# Replacing side chains on a minibinder for a bacterial acetyltransferase

How does a small protein grip a surface that is both oily and charged? Our target, the bacterial [ribosomal protein bS18]-alanine N-acetyltransferase, presents strands where aromatic and leucine side chains lie among glutamates and arginines. A binder must cover the former without depriving the latter of water or a polar partner.

Target sequence: MGPPSLTILPAGPEDLDEILRIEEASFPEPWTRGLFLSEIGKSPPTLFVARKELGAPIVGYLCFWTLAEEIHLLNLAVPPFFRKQGVGRLLMHFLLDAARKQGISRVLLEVRPSNKAALTLYQSLGFKTLYTRPSYYPPHNEEAWVMEWQP

Starting binder, 66 residues: MIRRVEADETEDRHELVQLFAKNIRLKIHKLGIEKDADGRTYVVFEDDGSPEMREVLAEFERRRAA

All structures and outcomes here come from computation, not measurement. At each step, a script makes replacements in the baseline, the best design so far.

## Step 1: H to Y at position 14, E to Q at position 15, I to K at position 24

Q: Do these replacements hurt the binder's predicted binding?

A: Yes, badly. On the binder's first helix, Y14 keeps the hydrogen bond to target E110 and adds packing on H72 and L108. Neutral Q15, however, gives up a salt bridge to target R133 and a hydrogen bond to Y131. Loop residue K24 settles on target T32. Blame cannot be assigned to one change.

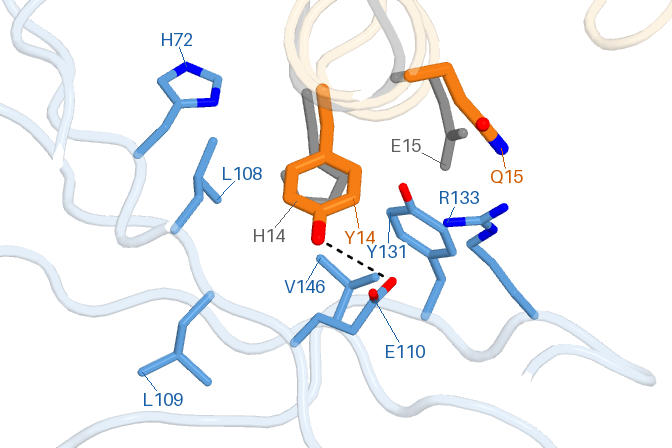
H to Y at position 14 and E to Q at position 15 near target E110 and R133, with old side chains gray, new ones orange and target residues blue. The close-ups each come from a single predicted structure, whose polar contacts are dashed; the discussion ignores those that don't recur across predictions.

## Step 2: H to T at position 14, F to Y at position 20

Q: True or false: this pair weakens predicted binding.

A: True, and greatly. Binder Y20 lies on target W65 as phenylalanine does, but T14 retains only target V146. Threonine is probably too short to reach target E110 as histidine can.

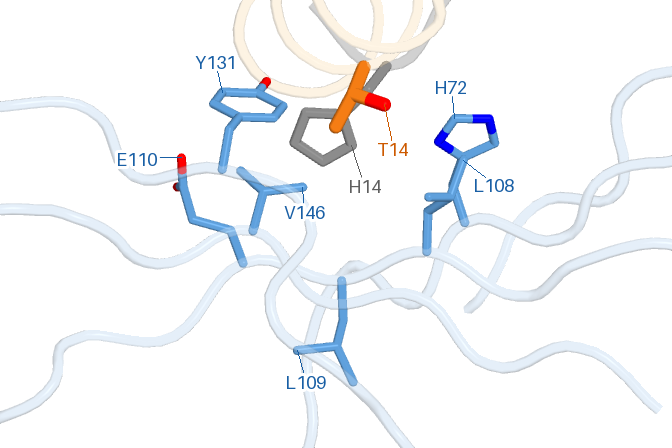
H to T at position 14, with target E110 and V146.

## Step 3: T to V at position 10, I to K at position 33, A to Q at position 66

Q: Does this trio make the modelled association less stable?

A: No, it becomes more stable, and this is the new baseline. Binder V10 keeps target L108 and trades L130 for R106, while Q66 makes no lasting contact. On the binder's second strand, K33 preserves packing on target L67 and A68 and adds salt bridges to E69 and E70. Lysine plausibly suits this spot because its hydrocarbon stem ends in a positive charge.

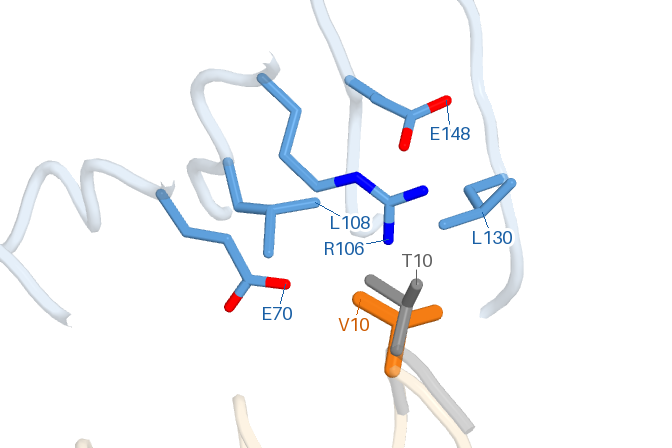
T to V at position 10, with target R106, L108 and L130.

## Step 4: R to K at position 13, L to V at position 31

Q: For predicted binding, is this variant an upgrade or a downgrade?

A: A large downgrade. Binder K13 keeps the salt bridge to target E70 but loses arginine's packing on L67 and E70. The smaller V31, in a binder loop, still touches target W65 and L67. Preserving charge and oiliness is apparently not enough; reach and shape may matter too.

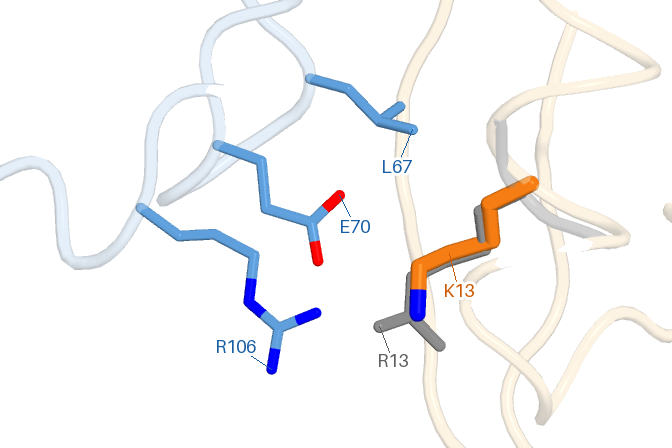
R to K at position 13, with target L67, E70 and R106.

## Step 5: E to K at position 11, H to F at position 14, I to L at position 24

Q: Is predicted binding hurt by these replacements?

A: Yes, severely. The variant has no reliable placement, so its contacts cannot explain why. Phenylalanine cannot make binder H14's hydrogen bond to target E110, but that is only one possible cause.

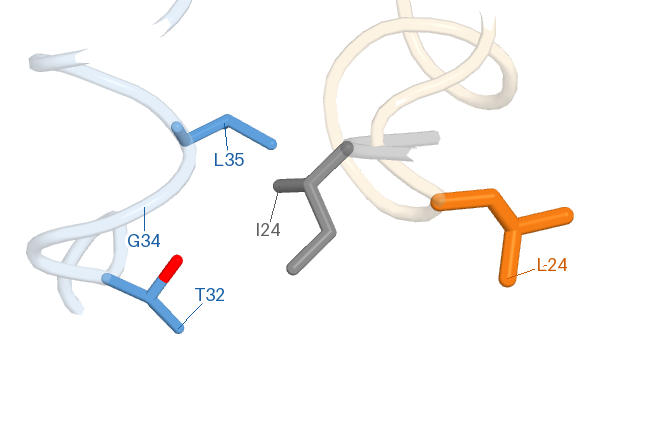
I to L at position 24, laid onto the earlier design's pose beside target T32, G34 and L35.

## Step 6: K to V at position 22, R to V at position 63

Q: True or false: these valines make a weaker predicted binder.

A: True, much weaker, and again the binder's position is uncertain. In the baseline, binder K22 only grazes target L35 and Y137, while R63, on the second helix, lies against target Y136 near the like-charged R133. Those contacts leave so large a drop unexplained.

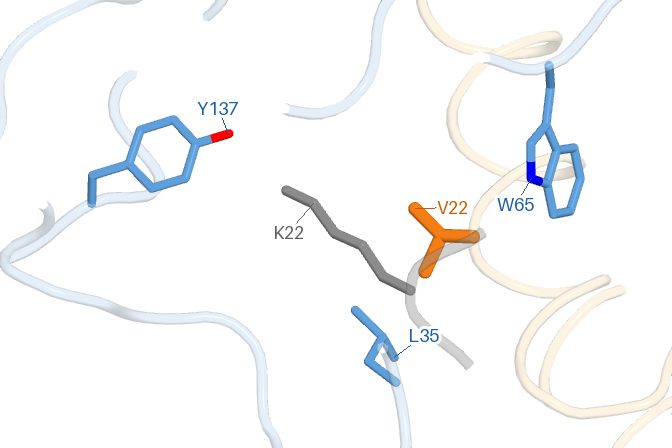
K to V at position 22, overlaid on the earlier design's pose near target L35, W65 and Y137.

## Step 7: K to R at position 22, L to E at position 31

Q: Does this pair destabilize the modelled association?

A: Yes, greatly. Binder R22 gains hydrogen bonds to target Y137 and the backbone of E29. Yet E31 leaves target W65 and scarcely reaches L67, both of which leucine covers. A carboxylate on this oily patch probably costs more than the new bonds repay.

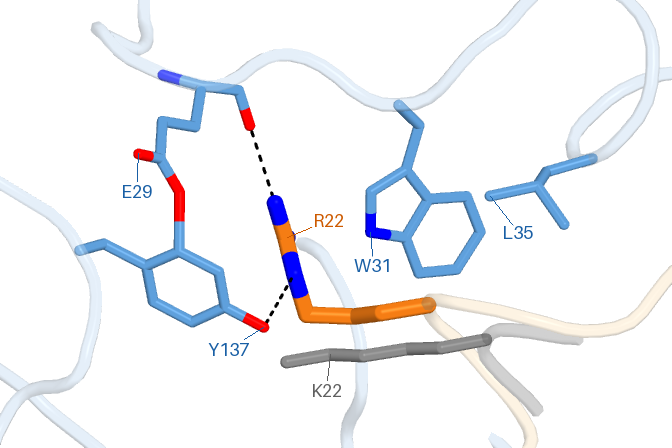
K to R at position 22, with target E29 and Y137.

## Step 8: E to K at position 11, I to P at position 24

Q: Is this variant a predicted upgrade or downgrade?

A: An upgrade, and it becomes the baseline. Neither position changes partners: binder K11 rests on target Y131, and P24 on G34 and L35. Binder E15 regains a hydrogen bond to target Y131, lost in step 3, but drops its salt bridge to R133. Proline may stiffen the loop, though the contacts offer no clear cause.

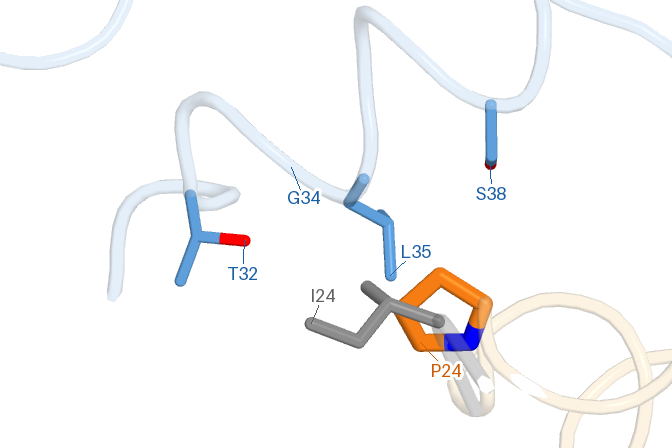
I to P at position 24, with target G34 and L35.

## Step 9: E to S at position 15, K to L at position 22

Q: Do these replacements harm predicted binding?

A: No, it is essentially unchanged, and the baseline stays. Binder S15 loses the hydrogen bond to target Y131 but escapes repulsion from E110. Binder L22 packs on target W31 and removes a positive charge near R133. Gains and losses may cancel.

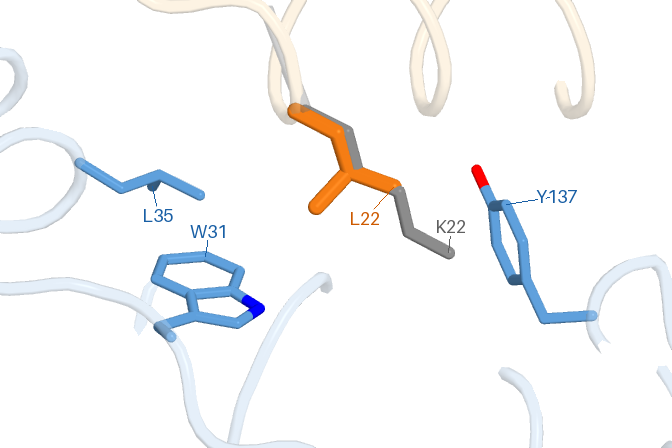
K to L at position 22, with target W31, L35 and Y137.

## Step 10: Q to V at position 18, R to A at position 54

Q: True or false: this pair lowers predicted affinity.

A: False, it rises, and both replacements enter the baseline. Binder V18 only brushes target L74, E110 and R133, whereas glutamine presses on E110. Binder E15 recovers its salt bridge to target R133, perhaps given room by the smaller neighbour. Position 54 has no lasting target contact, but could act through the binder's fold.

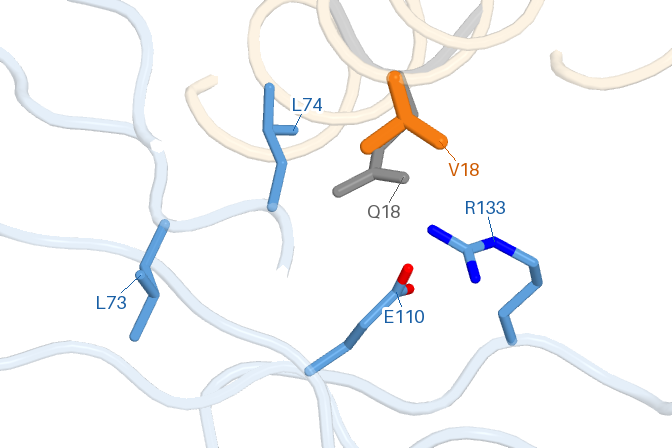
Q to V at position 18, with target L74, E110 and R133.

## Step 11: A to D at position 21, K to A at position 33

Q: Is the modelled association less stable with this pair?

A: Yes, far less. Binder D21 puts a charge against target W31, W65 and L74, close to the acidic E39. Binder A33 forfeits the salt bridges to target E69 and E70. Either could be costly.

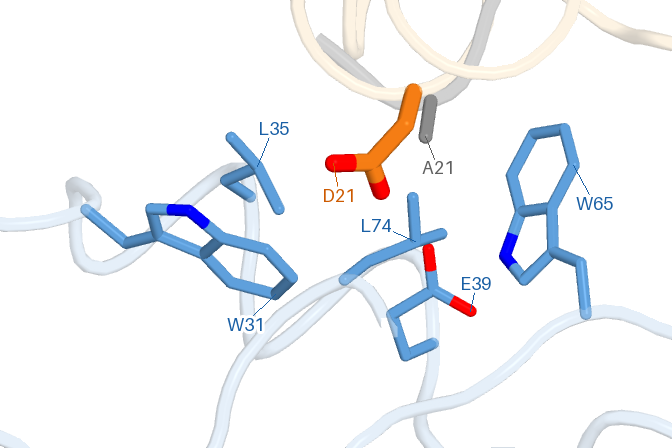
A to D at position 21, with target W31, E39, W65 and L74.

## Step 12: H to I at position 14, P to N at position 24

Q: Upgrade or downgrade for predicted binding?

A: A downgrade. In this baseline, binder H14 hydrogen-bonds to target H72. Its substitute I14 packs on target H72, L108 and Y131 but cannot make that bond, and binder E15 loses hold of Y131. Binder N24 still meets target L35, though without proline's rigidity.

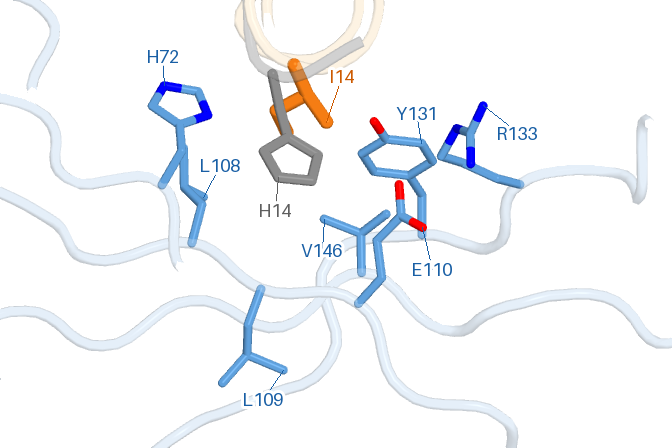
H to I at position 14, with target H72, L108 and Y131.

## Step 13: R to H at position 13, V to D at position 18

Q: Does predicted binding suffer from these replacements?

A: Yes. Binder H13 keeps the packing on target L67 and E70, but a hydrogen bond replaces the salt bridge. Binder D18 pairs with target R133 while approaching the like-charged E110. Between opposite charges, an added acid probably brings repulsion along with attraction.

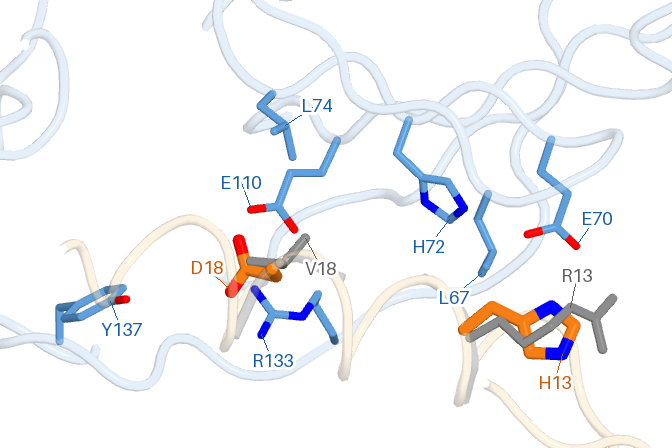
R to H at position 13 and V to D at position 18, with target E70, E110 and R133.

## Step 14: V to N at position 17, P to L at position 24

Q: True or false: this variant is predicted to bind more weakly.

A: True, by a wide margin. Binder L24 retains target L35, but N17 keeps only H72 and loses valine's contact with W65. A polar amide is probably a poor cover for tryptophan, though removing proline may contribute.

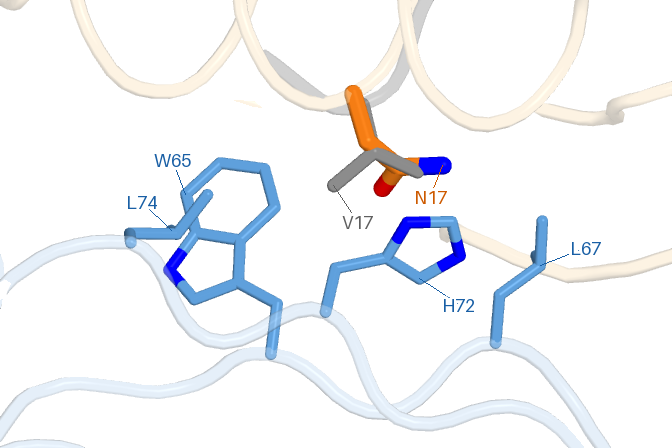
V to N at position 17, with target W65 and H72.

## Step 15: E to D at position 15, V to Q at position 18

Q: Does the modelled association lose stability here?

A: Yes. Binder Q18 returns to target E110. Binder D15, a carbon shorter than glutamate, loses target Y131 and R133 and sits near the negative E110. The charge is the same, but seems poorly placed.

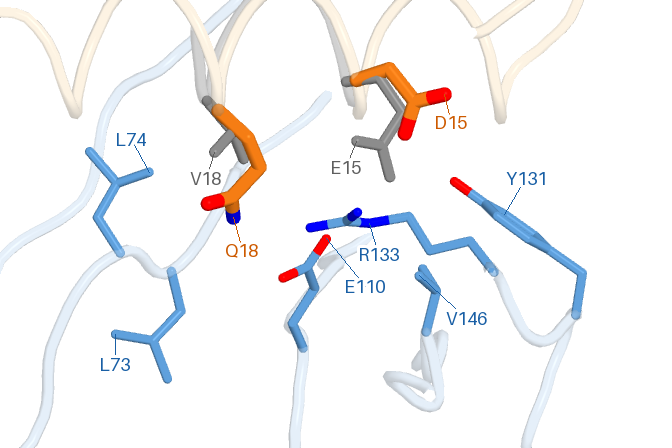
E to D at position 15 and V to Q at position 18, with target E110, Y131 and R133.

## Step 16: P to M at position 24, L to K at position 31

Q: Does this pair upgrade or downgrade predicted binding?

A: It is a steep downgrade. Binder M24 comes away from target L35, and K31 keeps target W65 but loses L67. Alongside step 7, this suggests that neither charge suits position 31.

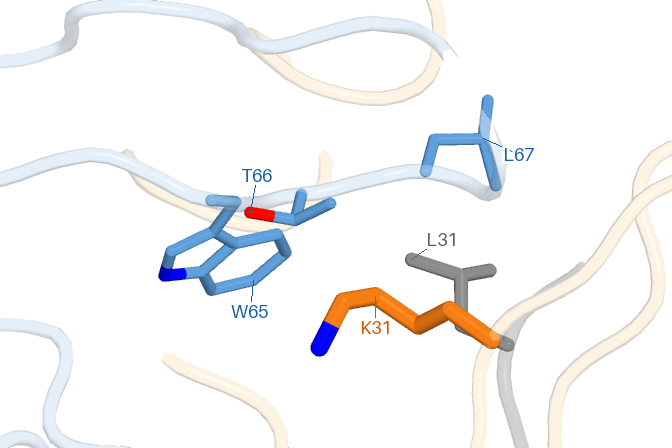
L to K at position 31, with target W65 and L67.

## Step 17: E to A at position 15, A to G at position 21, K to R at position 33

Q: Does this trio hurt predicted binding?

A: Yes, heavily, and no trustworthy arrangement emerges to show why. Alanine removes binder E15's polar group, while glycine removes the methyl facing target W65 and L74 and may loosen the helix. Binder R33 preserves the charge.

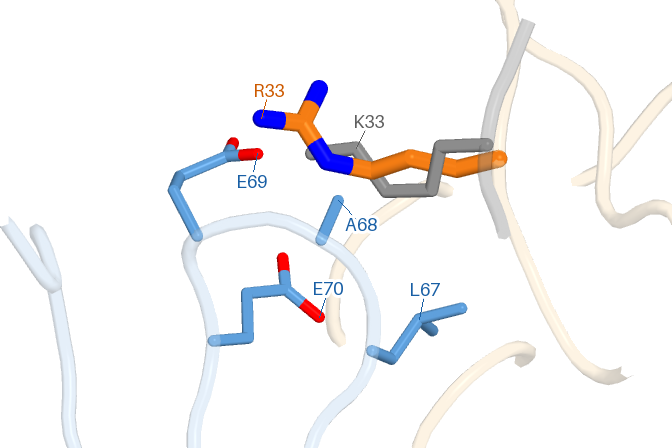
K to R at position 33, laid onto the earlier design's pose near target E69 and E70.

## Step 18: V to A at position 10, P to S at position 24, K to R at position 33

Q: True or false: these replacements weaken predicted binding.

A: True. The smaller binder A10 loses target L130, and R33 pairs with target E69 but no longer E70. Binder S24 stays on target L35, while E15 slips off Y131. Several small losses may add up.

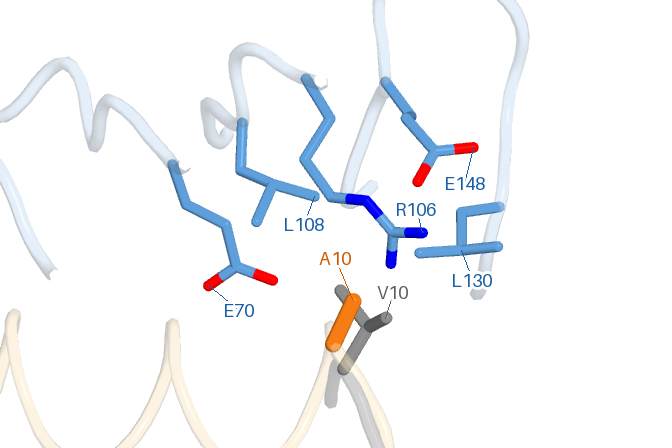
V to A at position 10, with target R106, L108 and L130.

## Step 19: R to K at position 25, M to I at position 53

Q: Does this pair make the modelled association less stable?

A: No, stability is about the same, and the baseline stands. Neither binder position holds a lasting target contact before or after, which fits the indifference to these conservative replacements.

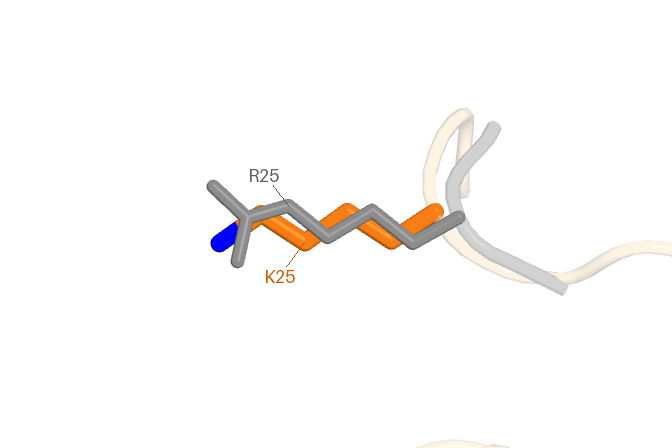
R to K at position 25, with no target residue close enough to draw.

## What this target wants

The best design is the step 10 baseline, which accumulates the replacements of steps 3, 8 and 10. Its modelled interface is confident, and it is predicted to bind far better than the start.

Final binder: MIRRVEADEVKDRHELVVLFAKNPRLKIHKLGKEKDADGRTYVVFEDDGSPEMAEVLAEFERRRAQ

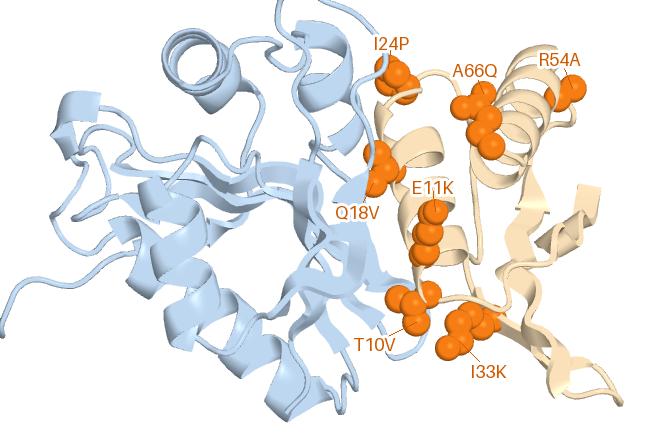
The final complex, with the target pale blue, the binder pale orange and side chains that differ from the start as orange spheres.

Because replacements always come in groups, each preference is an inference. The predictions favor nonpolar cover around target W65, L67 and L74, supplied by binder V17, F20, a small A21 and L31. They also favor binder V10 against target L108 and L130, and a rigid P24 against target L35.

Around that cover, they favor polar side chains of suitable reach: binder R13 and K33 for the target's acidic E69 and E70, and binder H14, which both packs against and hydrogen-bonds to target H72. Binder E15 serves target Y131 and R133, preferably beside a compact, uncharged V18, although one variant does without that glutamate at no clear cost.

What the predictions disfavor is charge at binder positions 21 and 31, a polar amide at 17, short acids beside target E110, and giving up the histidine at 14.